# A helical minibinder against the UPF0146 protein HA275_00930

The starting design was a 63-residue minibinder that laid its third helix across strands and an adjoining loop and helix of its target, the UPF0146 protein HA275_00930 from a Halobacteriales archaeon. The structures here are models, and every effect on binding is a prediction drawn from them, not a measurement.

Target sequence: MHSDSTTSLLSILRPFKRLVEVGIGSRFDVAHSLSENRIIVATDIHQCNPPDGVQFVLDDICDPLLDLYSKADIIYALNLPPELHQPTLNVALQVKSKFLFTTLGNDFPEIPVRIETTPGETIYWALE

Starting binder sequence: MSDREKDELIDEVLRRDGYEPDPEIRRRLREALESVARQQGISPEKAIAFLRVRLAIILDELQ

Predicted starting complex, target first:
Amino acid sequence: MHSDSTTSLLSILRPFKRLVEVGIGSRFDVAHSLSENRIIVATDIHQCNPPDGVQFVLDDICDPLLDLYSKADIIYALNLPPELHQPTLNVALQVKSKFLFTTLGNDFPEIPVRIETTPGETIYWALE
Amino acid sequence: MSDREKDELIDEVLRRDGYEPDPEIRRRLREALESVARQQGISPEKAIAFLRVRLAIILDELQ
């Protein structure tokens, strides 16, 4: 049913009850699955149309509405561009949320992380 | 944002439930909106989206 990437991400994220996905873009499968029995907020600087159950808010993580993030157990971001690593960390620190992300292709973390390797993803834990 | 505008946004969010608003839920939504409305540049659309997030949290807390 799910790809190795989706399976790995769901295994890691399923323990959390209130999640915010930063930069959801056009990939809705993780947030949609999580939304079945928990609160999922999704943000992006561009308008997106995720399935019902995912609470989408147009928001720029570099100039955020902090109250969108203030109730999160964890903030996560998939294929997070390098220029957004530090801004997203700053938000997670301010609201005292956990923070993990993945990167695209050859991008490397621009912030200190712990690496977790899974069959489907390399997970970068910025705040535990 | 005026008091009337805030009430209209809250009514729009609650209208989905289709009936008598719980006064405590309305009060909590109003408090959340007032906190956010102090921030410059909040559009009506973004305020509605924020209120939907907060309503979901409030309803979850009431379980």

Binder Val36, Ile42 and Phe50 gathered around target Leu65, while binder Ala49 and Val53 rested on target Val57 and Val41, respectively. Charged pairs flanked these nonpolar contacts: binder Lys46 met target Asp59 on one side, and binder Asp60 and Glu61 met target Arg18 on the other. Each mutant was built from, and compared with, the best design so far.

## Helix 3 and the target's strands

The first mutant combined Phe50Lys and Arg52Asn, and its predicted binding was far weaker. Binder Phe50 had lain against target Leu65, Asp67 and Leu68, whereas binder Arg52 only grazed target Gln55. The mutant could not be placed reliably. Putting a charge where an aromatic ring had covered leucines seems the likelier cause, though the substitutions were not separated.

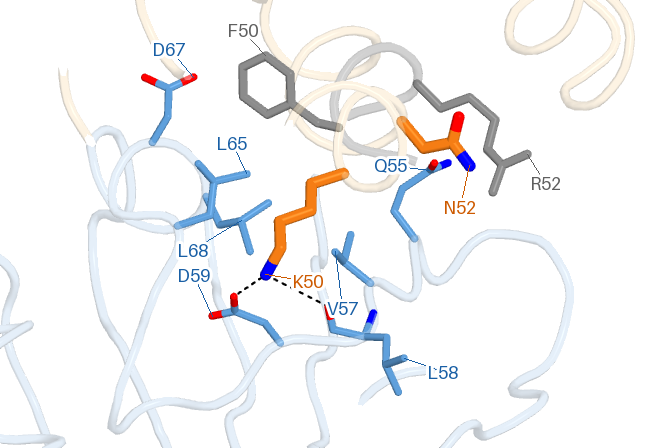
Phe50Lys and Arg52Asn near target Gln55, Leu65, Asp67 and Leu68, with old side chains in gray, new ones in orange and target residues in blue. Throughout, dashed lines are the polar contacts of just the one model drawn; the description keeps to bonds found in a majority of the models.

Val13Ala with Lys46Arg also gave much weaker predicted binding. Binder Val13, in helix 1, had no lasting contact with the target. Binder Lys46 had packed against target Val57, Asp59 and Leu65, formed a salt bridge with Asp59 and hydrogen-bonded to the Leu58 backbone. Arginine keeps that positive charge, so the contacts offer no clear reason why the mutant lacked a trustworthy pose.

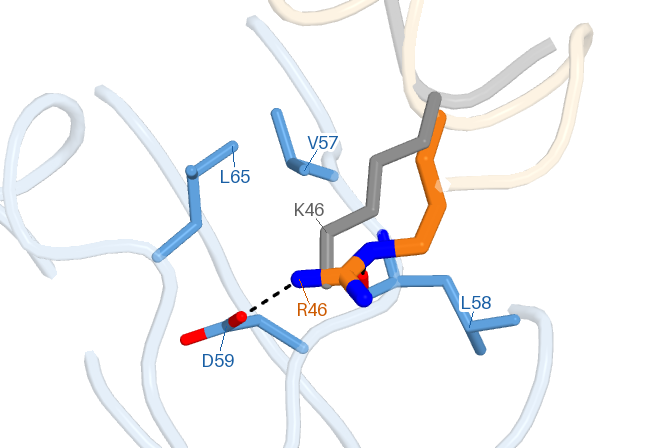
Lys46Arg beside target Val57, Leu58, Asp59 and Leu65.

With Ser35Arg, Lys46Arg and Ile57Asp together, predicted binding again fell far below the start, and no dependable pose emerged. Binder Ser35 had only brushed target Asp67, but binder Ile57 had rested on target Ile39 and Lys71. Aspartate is short and costly to remove from water, so it may have been a poor replacement for that nonpolar contact.

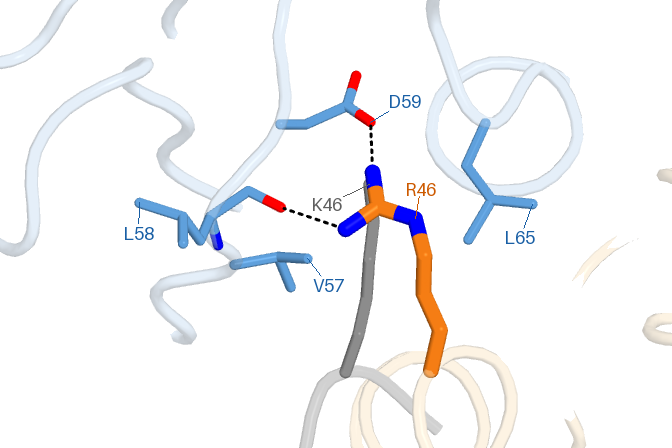
Lys46Arg with target Val57, Leu58, Asp59 and Leu65 around it.

Ala49Ser and Ile57Pro weakened predicted binding greatly, leaving the binder's placement uncertain. Serine added a polar group where binder Ala49 had touched target Val57. Proline, which cannot donate a backbone hydrogen bond, may have distorted helix 3 where it met target Ile39 and Lys71.

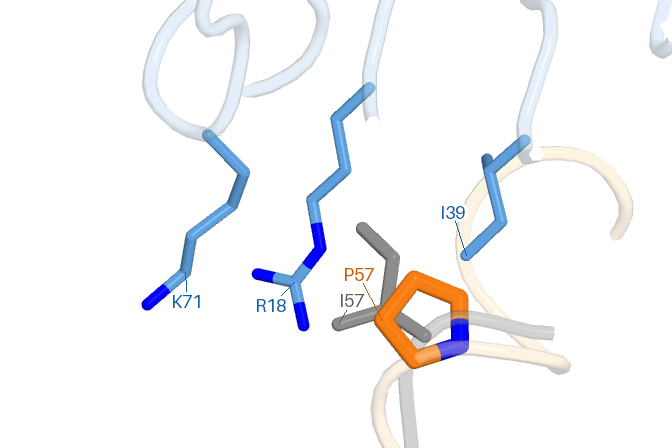
Ile57Pro laid onto the earlier design's pose, near target Arg18, Ile39 and Lys71.

The next mutant carried Ser35Arg, Lys46Arg and Arg54Ile, and predicted binding was stronger. Binder Arg35 reached target Asp67 to form a salt bridge, while Arg46 kept the links to target Asp59 and the Leu58 backbone. Binder Arg54 had hydrogen-bonded to target Ser70 and the Asp67 backbone, but had also held a positive charge close to target Lys71. Ile54 simply packed against Asp67.

Binder Val53 gained contact with target Leu68. Binder Val36 left target Asp67, binder Ile57 left target Ile39, and binder Glu61 lost target Arg18, pairing with Lys71 in this design. The new salt bridge and relief of repulsion plausibly outweighed the losses. All three substitutions were carried forward, and their acceptance showed that Ser35Arg and Lys46Arg could be accommodated in a suitable setting.

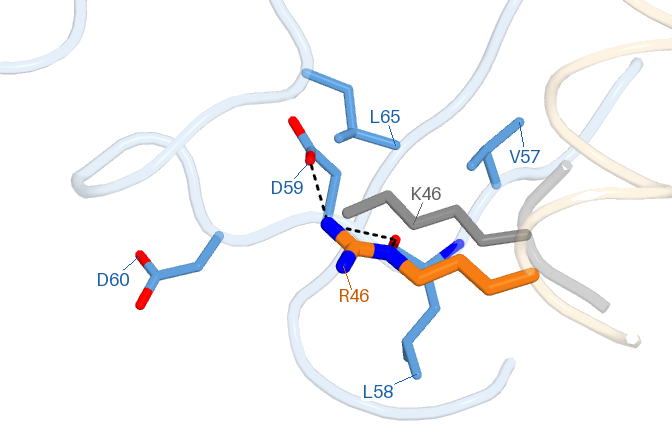
Lys46Arg next to target Leu58, Asp59, Asp60 and Leu65.

## The binder's loop and the patch around target Leu65

Gln39Arg, paired with the reversion Arg46Lys, made predicted binding weaker. Binder Gln39 had hydrogen-bonded to the backbone of target Pro64. Arg39 instead packed against target Asp63 and Leu65, engaging Asp63 through both its charge and its backbone. However, binder Lys46 lacked the salt bridge that Arg46 had made with target Asp59, and binder Phe50 slipped off Leu65. Those losses may have exceeded the gain in the loop.

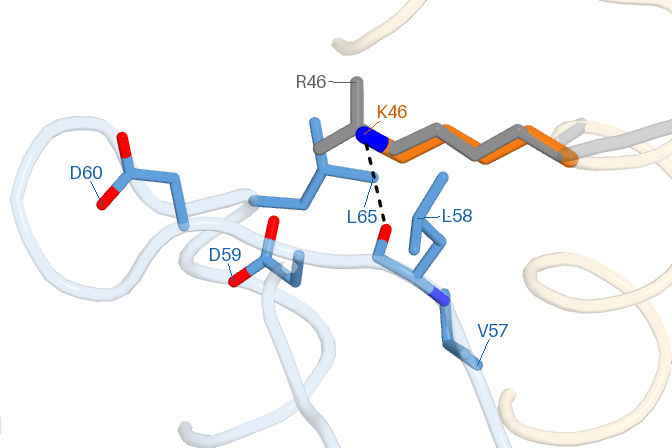
Arg46Lys alongside target Leu58, Asp59, Asp60 and Leu65.

Gln39His and Ile42Phe left predicted binding about the same. Binder His39 traded the bond to target Pro64 for hydrogen bonds to the side chain and backbone of Asp63, and touched Leu65. Binder Phe42 covered Leu65 as isoleucine had. This looked like an even exchange, and neither substitution was kept.

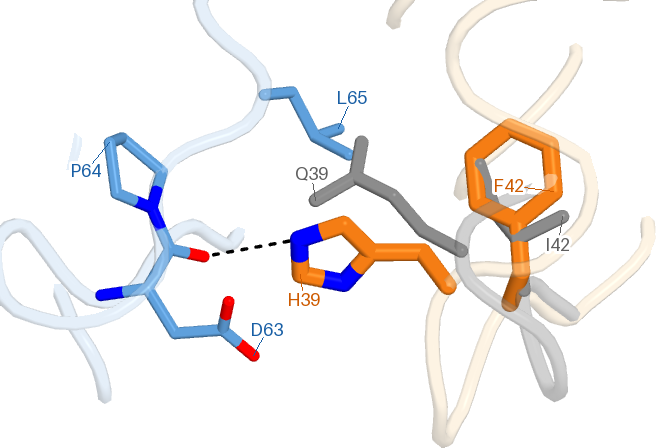
Gln39His and Ile42Phe by target Asp63, Pro64 and Leu65.

Predicted binding was far weaker with Arg35Pro, Ile42Leu and Phe50Val. Binder Pro35 gave up the salt bridge to target Asp67 and may have strained helix 2. Binder Leu42 no longer stayed on target Leu65, and the smaller Val50 reached only target Leu68. Together they stripped much of the cover from Leu65, a likely contributor to the decline.

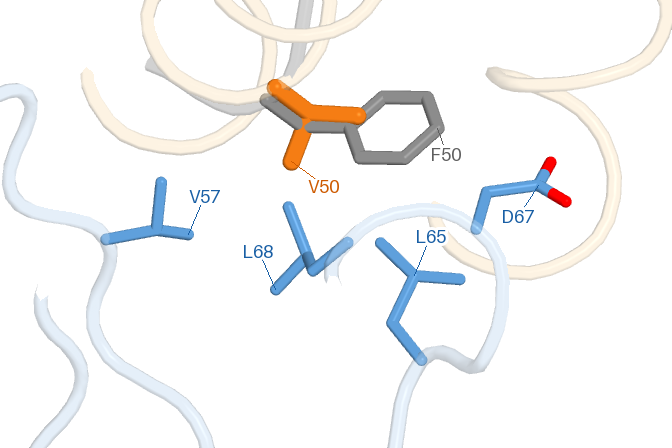
Phe50Val facing target Val57, Leu65, Asp67 and Leu68.

Combining Arg52Gly with Glu61Arg produced much weaker predicted binding. Binder position 52 skimmed target Gln55 both before and after, although glycine's flexibility tends to destabilize a helix. At binder position 61, a salt bridge with target Lys71 became a meeting of like charges, which probably added a direct penalty.

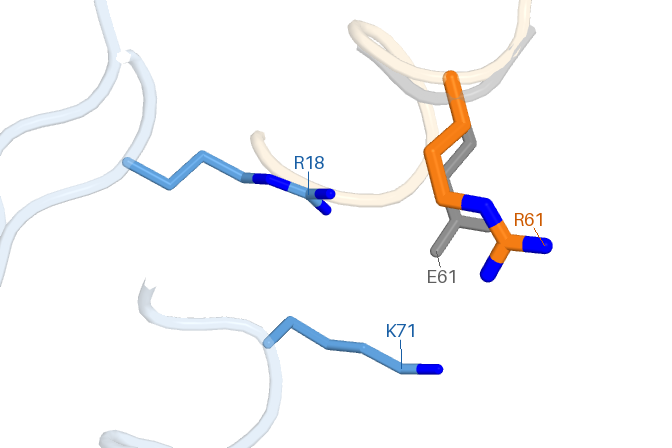
Glu61Arg near target Arg18 and Lys71.

Gln39Lys and Ile42Met strengthened predicted binding. In place of glutamine's bond to the target Pro64 backbone, binder Lys39 formed a salt bridge with Asp63 and lay against Leu65. Binder Met42 preserved the packing on Leu65. Lysine suits such a site because its charged tip and hydrocarbon stem can serve different neighbors. Arg39 had made similar contacts in a weaker mutant, but that one had also changed position 46. The pair was retained in the best design so far, with the contribution of each unresolved.

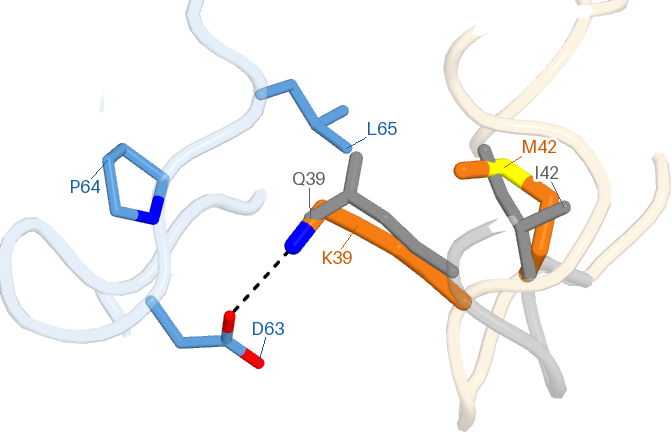
Gln39Lys and Ile42Met against target Asp63, Pro64 and Leu65.

## The rim at target Asp67, Gln55 and Lys71

For Ala32Gln with Ala56Asn, predicted binding was weaker. Both binder alanines had been at the fringe of the interface. Gln32 now packed against and hydrogen-bonded to target Asp67, and Asn56 did the same with target Gln55. The added contacts do not explain the result. Exposed hydrogen bonds often gain little over bonds to water, and replacing alanine may have cost helix stability.

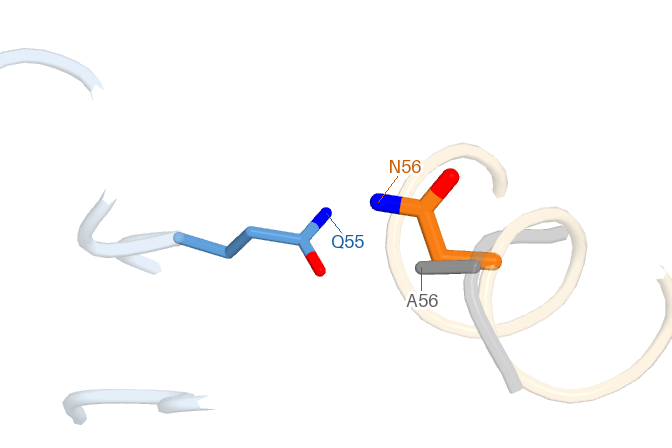
Ala56Asn beside target Gln55.

Arg35Phe and Ile57Val brought a large drop in predicted binding. Binder Val57 still touched target Lys71, as isoleucine had, but binder Phe35 found no stable partner. Losing the salt bridge to target Asp67 was the most visible change, though shortening residue 57 may also have mattered.

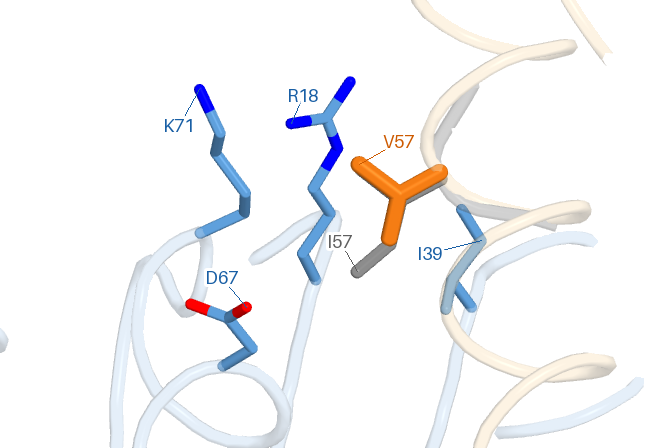
Ile57Val among target Arg18, Ile39, Asp67 and Lys71.

A mutant with Arg35Ile and Lys39Asn was predicted to bind more weakly. Binder Ile35 lost touch with target Asp67, while the short Asn39 gave up target Asp63 and scarcely reached Leu65. The result suggested that this acidic stretch favored long, positively charged partners.

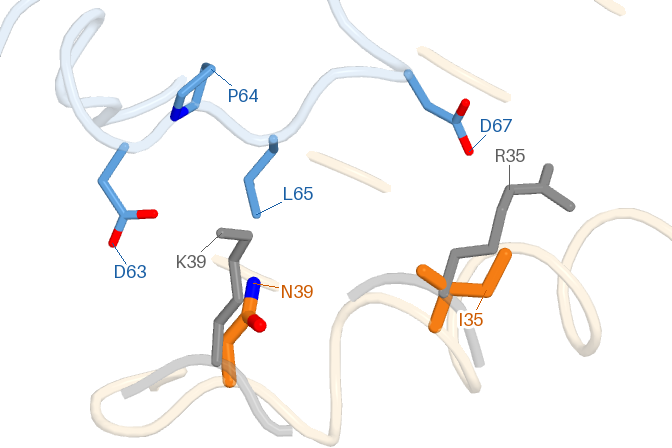
Lys39Asn and Arg35Ile opposite target Asp63, Pro64, Leu65 and Asp67.

Weaker predicted binding also followed Asp60Leu with Glu61Arg. Binder Leu60 packed against target Lys17 and Ile39 but could not keep aspartate's salt bridge to Arg18. Binder Arg61 again put positive charge beside target Lys71, and binder Ile57 moved from Lys71 to Arg18. Extra packing apparently did not repay the loss of acidic partners for this basic patch.

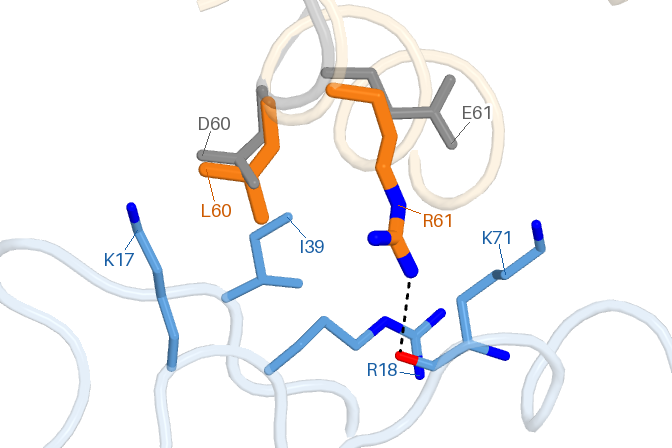
Asp60Leu and Glu61Arg near target Lys17, Arg18, Ile39 and Lys71.

Ala32Asn and Ile57Pro left predicted binding far weaker, with no convincing pose. Binder Ala32 had made only glancing contact with target Asp67, and binder Ile57 had leaned on target Lys71. This repeated the earlier result with Pro57 and fitted a disrupted helix 3, although asparagine is also a poor helix former.

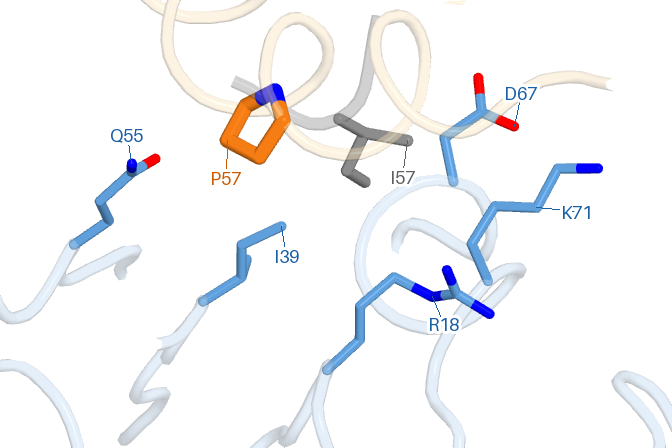
Ile57Pro with target Arg18, Ile39, Gln55, Asp67 and Lys71.

## The middle of helix 3 and its flanks

With Val13Ala and Val53Ala, predicted binding became stronger. Binder position 13 remained out of steady contact. Binder Val53 had pressed against target Val41, Gln55 and Leu68, whereas Ala53 only brushed these and target Val57. Meanwhile, binder Ala56 came to rest on Gln55. The smaller residue may have let helix 3 settle more comfortably, and alanine favors helices more than valine does, but the contacts alone do not account for the gain. Both substitutions were carried forward, including Val13Ala, which had earlier been part of a much weaker mutant.

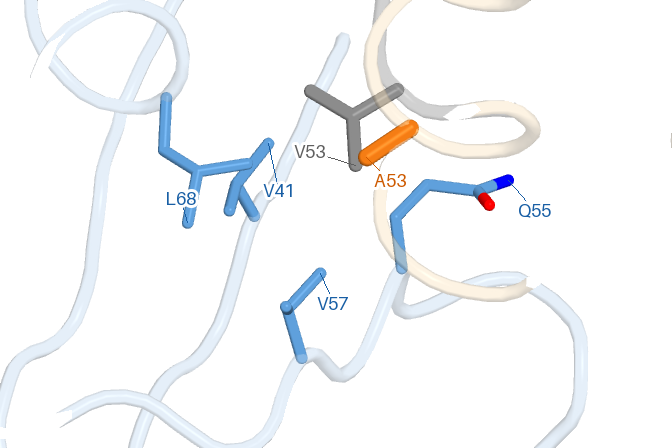
Val53Ala over target Val41, Gln55, Val57 and Leu68.

Arg46His and Arg52Pro sharply weakened predicted binding, and the complex could not be modeled with confidence. Histidine is shorter than arginine and mostly neutral, so it was unlikely to reproduce binder Arg46's hold on target Asp59 and the Leu58 backbone. Binder Arg52 had hardly met target Gln55, but a proline there could have kinked the main binding helix.

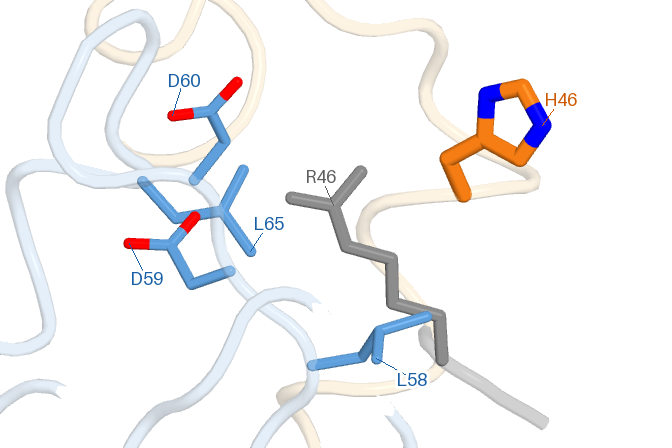
Arg46His laid onto the earlier design's pose, beside target Leu58, Asp59, Asp60 and Leu65.

The combination of Arg35Lys, Ala53Ser and Ile54Met was predicted to bind far more weakly. Binder Lys35 kept its charge but abandoned target Asp67, pairing with Asp63, touching Leu65 and bonding to the Pro64 backbone. Binder Ser53 hydrogen-bonded to target Gln55, Met54 lost isoleucine's packing on Asp67, and Arg46 no longer packed on target Leu58. The new polar contacts seemingly could not replace the grip on Asp67.

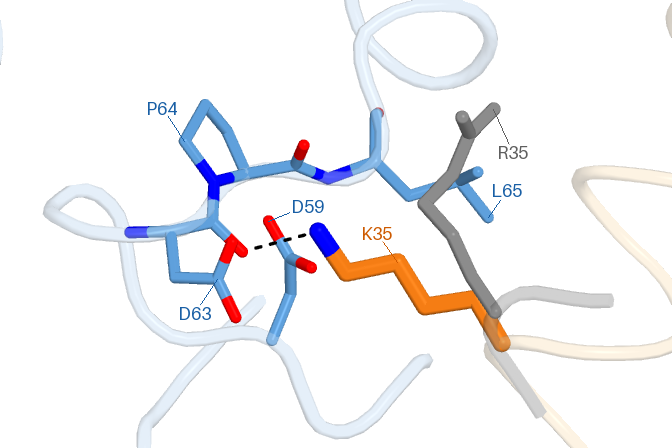
Arg35Lys near target Asp59, Asp63, Pro64 and Leu65, with the old binder laid onto the new pose.

Arg35His with Glu61Tyr resulted in much weaker predicted binding. Binder His35 left target Asp67 for Asp63 and Leu65. Binder Tyr61 exchanged the salt bridge with target Lys71 for packing on Arg18, Leu68 and Lys71 and a bond to the Leu68 backbone. The whole binder shifted: its Arg28, Ala32 and Lys39 met target Asp67, Leu65 and Asp60, respectively, while its Val36, Lys39 and Met42 came off Leu65. Breaking up that cluster probably cost more than the new contacts supplied.

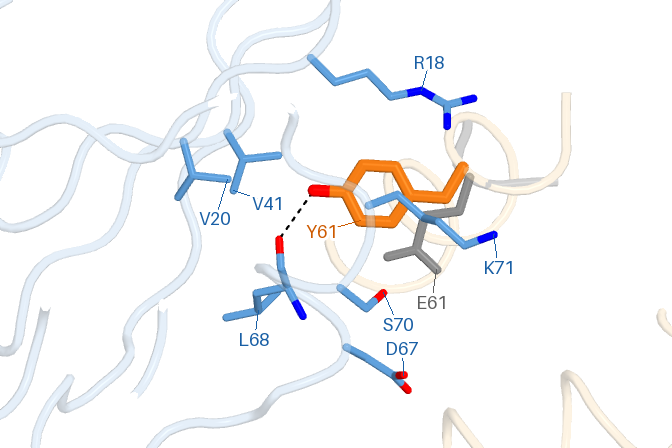
Glu61Tyr among target Arg18, Asp67, Leu68 and Lys71, with the old binder laid onto the new pose.

## The whole interface

The best design overall carried Val13Ala, Ser35Arg, Gln39Lys, Ile42Met, Lys46Arg, Val53Ala and Arg54Ile. Its interface was modeled confidently, and its predicted binding was far stronger than that of the start.

Final binder sequence: MSDREKDELIDEALRRDGYEPDPEIRRRLREALERVARKQGMSPERAIAFLRAILAIILDELQ

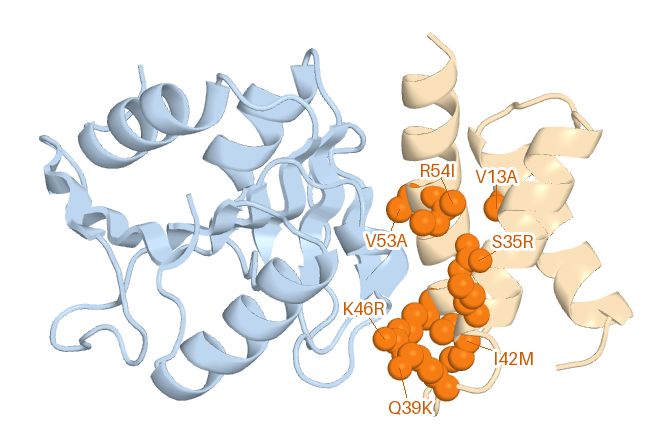
The whole final complex, with the target in pale blue, the binder in pale orange and side chains that differ from the start as orange spheres.

Because substitutions always came in groups, the preferences at single positions are inferences. The predictions favored nonpolar cover for target Leu65 and Leu68, supplied by binder Val36, Met42 and the large ring of Phe50. Around this center they favored long, positive side chains: binder Arg35 for target Asp67, Lys39 for Asp63, and Arg46 for Asp59 and the Leu58 backbone. Along helix 3 they favored a small residue at binder position 53, isoleucines at 54 and 57, and acids at 60 and 61 to meet target Lys17, Arg18 and Lys71.

They disfavored proline or glycine within the binding helices, positive charge beside target Lys71, and changes that uncovered Leu65 or removed Arg35. Extra polar contacts at the rim were no guarantee of stronger predicted binding. What the models favored was a well-covered leucine patch, with complementary charges on both sides and intact helices to hold them in place.